# Substitutions in a minibinder against a bacterial protein

The target is the bacterial Large polyvalent protein associated domain-containing protein.

Target sequence: MTTLTVGQYLTSSNNERASADQENAGLLTTATESNTTKLAAKNIRILLKKHFPGVKFSVRMRDYNALYVSWTDGPTKEAVEAITDKFEEGSVNSMEDIYEYNITGFHRVYGGVKYLFCSRDLTDALIAESIELLRKEYGETTIPADVTLEAYKSGALAGRGHDRFTWGLATQIRINAGKVDKSSR

Starting minibinder: DNKPVYRFRQRDKREKNPPEVALTKKEVREMAERAKKHGYPRLELYDIFKYANKKYKEPGYPDLELISIN

All structures and binding effects described here are computed, not measured.

1. Modelling Gly60 to Glu with Tyr61 to Trp suggests far poorer binding than the starting design, our first parent. In the parent's loop, the Gly60 backbone hydrogen-bonds to target Arg174, while Tyr61 rests against target Thr171 and Arg174. The variant cannot be placed reliably on the target. Larger side chains may not fit here, but neither substitution can be blamed alone.

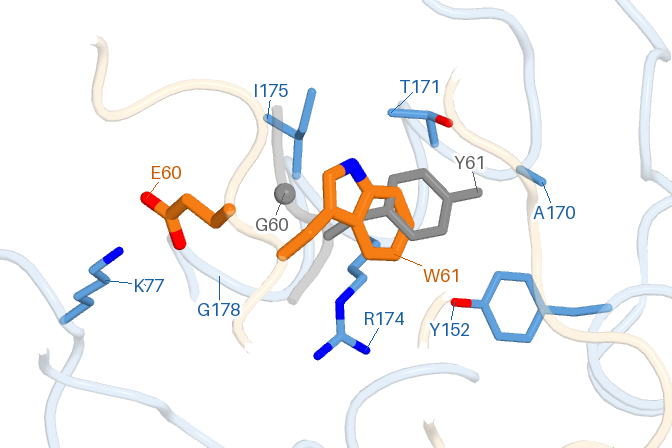
Gly60 to Glu and Tyr61 to Trp near target Thr171 and Arg174, with old side chains gray, new ones orange and target residues blue. Throughout, dashed lines are the polar contacts of just the one model drawn; the description keeps to bonds found in a majority of the models.

2. The variant with Arg14 to Val and Glu15 to Met is predicted to bind far better. Arg14 only grazes the target, and Glu15 has no lasting contact. Val14 nestles among target Thr123, Asp124, Ile127, Tyr152 and Lys153, while Met15 lies against target Tyr152, Gly155 and Ala158. This patch seems to prefer nonpolar side chains to charged ones. The two loop substitutions share the credit and carry forward in the new parent.

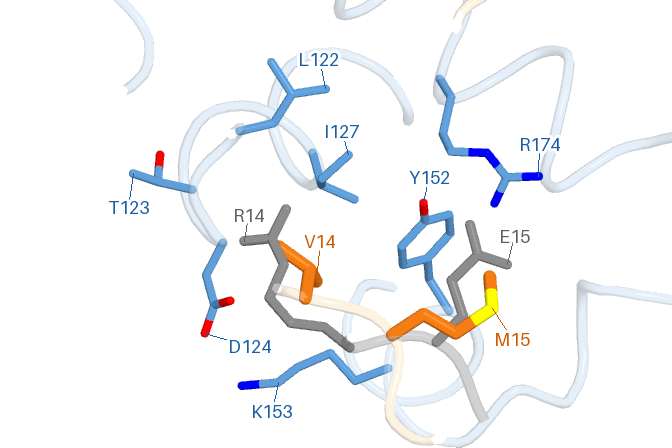
Arg14 to Val and Glu15 to Met near target Ile127, Tyr152 and Lys153, with the old binder overlaid on the new pose.

3. The Lys13 to Ser variant is predicted to bind less tightly than the parent. Lys13 lies against target Asp121 and forms a salt bridge with it. Serine trades both contacts for a hydrogen bond to the backbone of target Leu122, apparently too little compensation.

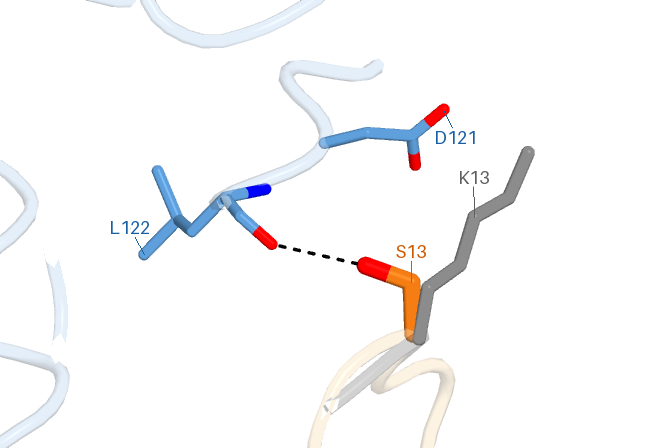
Lys13 to Ser beside target Asp121 and Leu122.

4. Next come Asp12 to Gln and Arg34 to Phe, and the computed result is a far looser binder. Loop residue Asp12 hydrogen-bonds to target Tyr152 and pairs with target Arg174. Arg34, in the first helix, bonds to the backbone of target Glu96 and pairs with target Asp97. Removing both charges may be costly, but the variant's placement is too uncertain to tell.

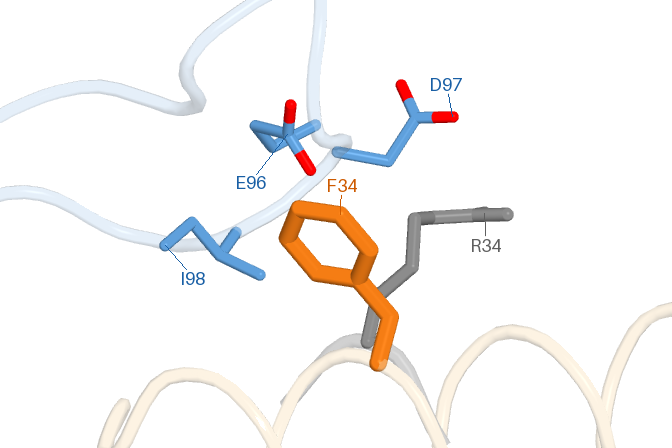
Arg34 to Phe near target Glu96, Asp97 and Ile98, with the variant overlaid on the parent's pose.

5. With Met15 to Ile and Pro62 to Trp, binding is expected to weaken. Branched isoleucine keeps target Tyr152 but loses Gly155 and Ala158, while binder position 62 switches from target Ser119 to Phe117. Methionine's reach may matter, though the tryptophan could also be responsible.

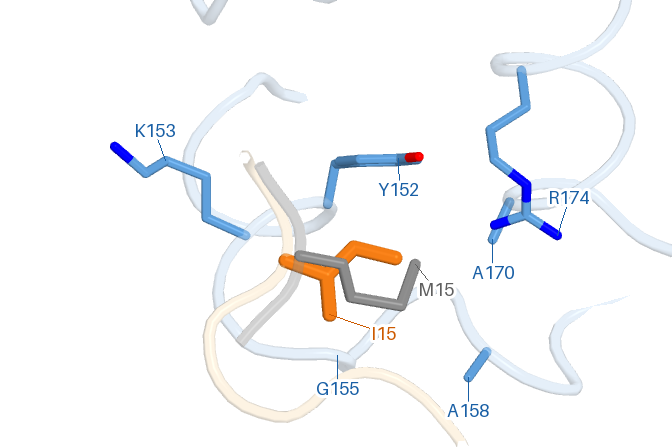
Met15 to Ile near target Tyr152, Gly155 and Ala158.

6. Lys16 to Tyr with Glu44 to Val is predicted to be detrimental to binding. Tyr16 keeps the backbone hydrogen bond to target Lys153 and adds contacts with target Glu150 and Ser154. Val44, in another loop, gives up glutamate's hydrogen bond to target Asn65, salt bridge with Lys114 and contact with Tyr115. Those losses plausibly outweigh the gains.

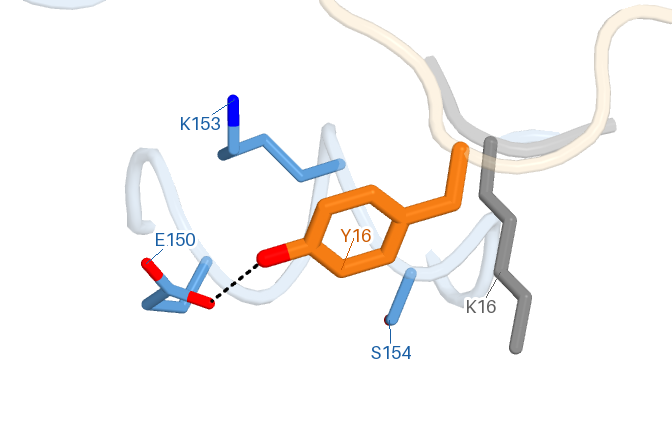
Lys16 to Tyr beside target Glu150, Lys153 and Ser154.

7. Modelling Lys13 to Glu with Glu44 to Ile suggests roughly unchanged binding, so the parent stays. Glu13 still lies against target Asp121, despite their like charges, and gains a salt bridge with target Arg174 and a bond to the Leu122 backbone. Ile44 loses glutamate's polar contacts but still touches target Tyr115. Both preserve packing that Ser13 and Val44 lack, which may explain the tolerance, although opposing effects could be cancelling.

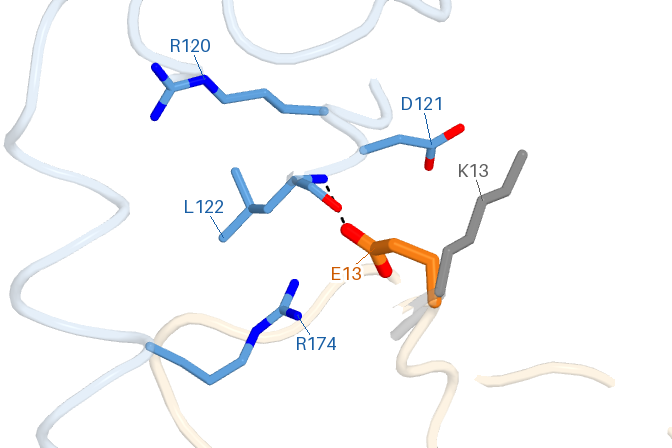
Lys13 to Glu among target Asp121, Leu122 and Arg174.

8. The variant with Asp47 to Ile and Lys50 to Met is predicted to bind more weakly. In the parent's second helix, Asp47 hydrogen-bonds to target Tyr115, and Lys50 lies along target Val92 and Phe117. Neither replacement holds a steady contact, and the binder shifts position. Greater hydrophobicity alone seems insufficient here.

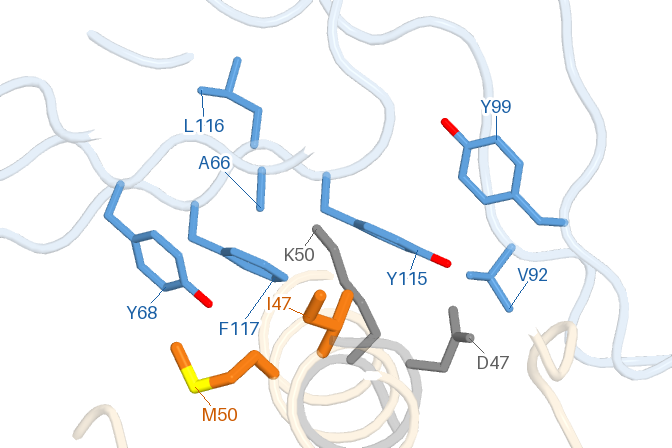
Asp47 to Ile and Lys50 to Met near target Val92, Tyr115 and Phe117.

9. The Tyr40 to Leu variant is predicted to bind about as tightly as the parent and is not kept. Leucine maintains this loop's contact with target Ile98 but cannot hydrogen-bond to the backbone of target Tyr99. That bond appears dispensable in this parent.

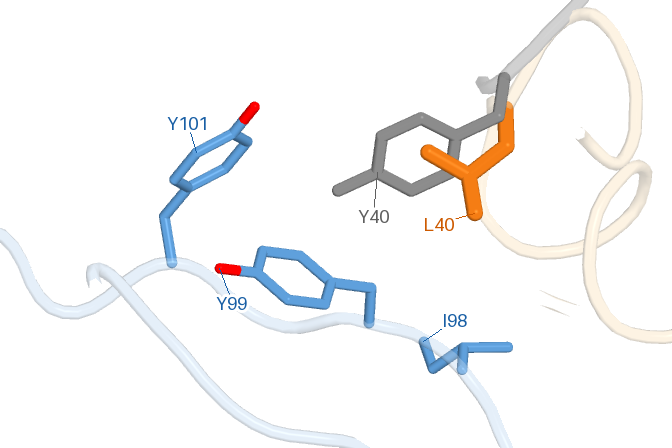
Tyr40 to Leu near target Ile98, Tyr99 and Tyr101.

10. Next is Ala35 to Tyr, and the computed result is a far tighter binder. Alanine, in the first helix, scarcely reaches target Ile98. Tyrosine presses against target Ile98 and Tyr99 and hydrogen-bonds to the Tyr99 backbone. Its ring and hydroxyl seem to use vacant space well, even though neighbouring binder residue Arg34 loses its salt bridge with target Asp97. This variant becomes the parent.

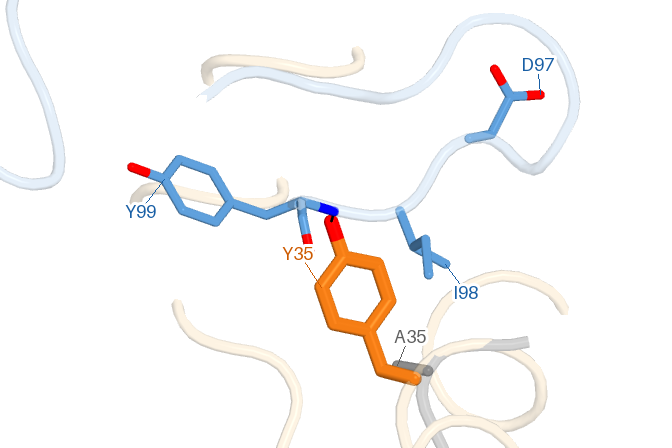
Ala35 to Tyr beside target Asp97, Ile98 and Tyr99.

11. With Tyr46 to Phe, binding is expected to weaken. Either ring, projecting from the second helix, contacts target Asp63, Ala66, Tyr68, Tyr115 and Phe117. Only tyrosine hydrogen-bonds to Asp63, so the missing hydroxyl is the likely cause.

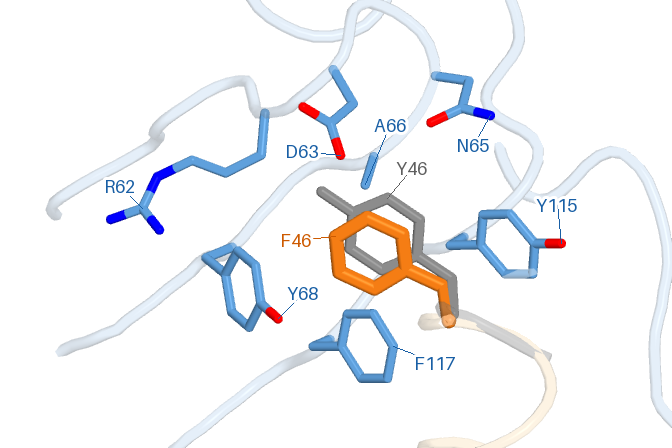
Tyr46 to Phe among target Asp63, Tyr68, Tyr115 and Phe117.

12. Arg34 to His is predicted to be very detrimental to binding. Histidine retains the hydrogen bond to the backbone of target Glu96, so its own contacts do not explain the drop. The cost may be indirect: binder Tyr35 no longer rests on target Tyr99, binder Tyr51 leaves target Asp97, and binder Lys50 loses a bond to the backbone of target Leu116.

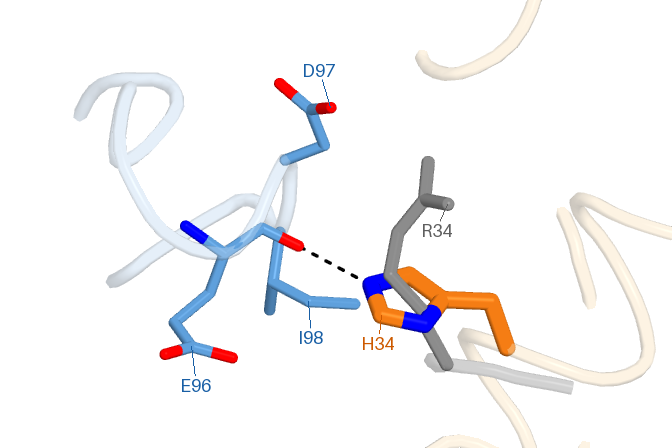
Arg34 to His near target Glu96, Asp97 and Ile98.

13. Modelling Asp12 to Ala with Arg34 to Thr suggests far poorer binding. Ala12 loses aspartate's hold on target Tyr152 and Arg174, and its loop neighbours shed contacts too. Thr34 touches target Ile98 but drops the bond to the target's Glu96 backbone. Either substitution, or both, could be responsible.

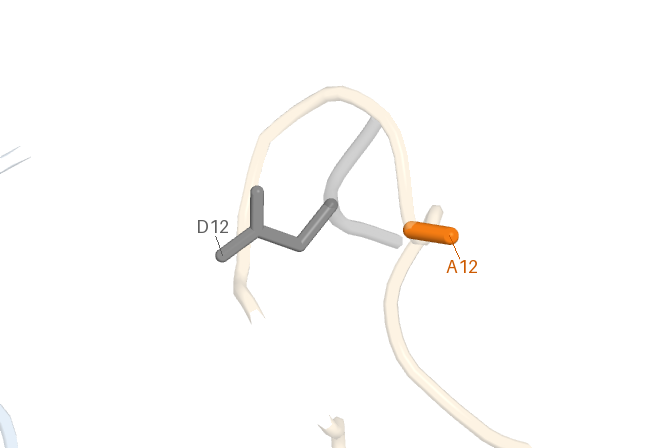
Asp12 to Ala, with the old binder overlaid on the new pose and no target residue near enough to draw.

14. The Pro59 to Phe variant is expected to bind about equally well and is not kept. This loop proline sits against target Trp167, Thr171 and Ile175, whereas phenylalanine only brushes Trp167. New contacts elsewhere, including a salt bridge from binder Lys50 to target Glu88, may compensate.

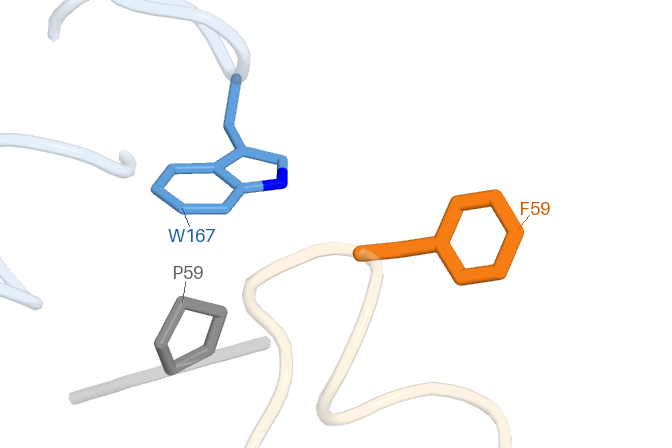
Pro59 to Phe near target Trp167, with the old binder overlaid on the new pose.

15. The Pro59 to Gln variant is predicted to bind about as tightly as the parent, which stays. Of proline's target partners, glutamine keeps only Trp167, and contacts elsewhere again rearrange. With such different side chains faring alike, position 59 appears permissive.

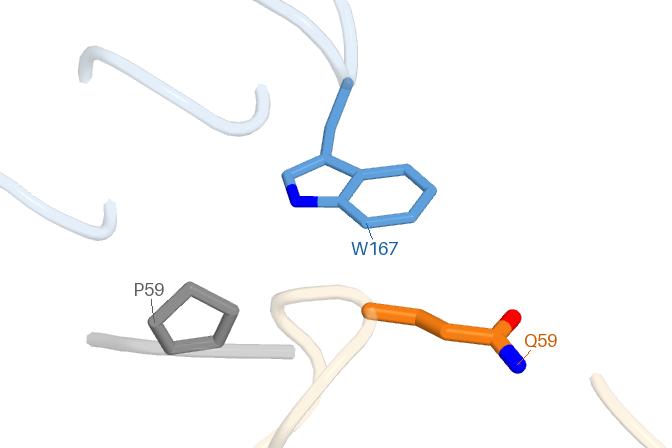
Pro59 to Gln near target Trp167, with the old binder overlaid on the new pose.

The best design overall is variant 10, which carries Arg14 to Val, Glu15 to Met and Ala35 to Tyr. It is predicted to bind far better than the start, with a confidently modelled interface.

Final sequence: DNKPVYRFRQRDKVMKNPPEVALTKKEVREMAERYKKHGYPRLELYDIFKYANKKYKEPGYPDLELISIN

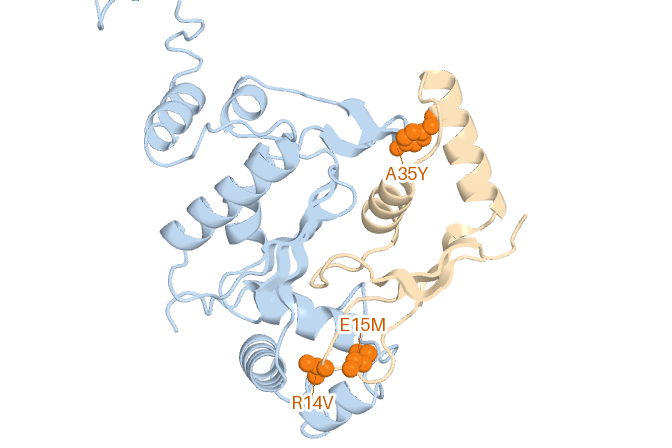
The final complex, with the target pale blue, the binder pale orange and side chains that differ from the start as orange spheres.

For this target, the predictions favor nonpolar side chains at binder positions 14 and 15, with valine and methionine together covering the patch around target Tyr152. They favor tyrosine at binder position 35, against target Ile98 and Tyr99, and at 46, where the hydroxyl reaches target Asp63. Both tyrosines combine ring packing with a hydrogen bond.

They also favor keeping binder Arg34, since every variant replacing it is predicted to fare far worse. Binder positions 13 and 44 seem to need enough reach to touch target Asp121 and Tyr115, respectively, which argues against serine at 13 and perhaps valine at 44. On the evidence of paired substitutions only, it is safer to keep the binder's Asp12, Asp47 and Lys50 and to avoid enlarging Gly60 and Tyr61. Binder positions 40 and 59 accept the replacements tried, with no predicted gain.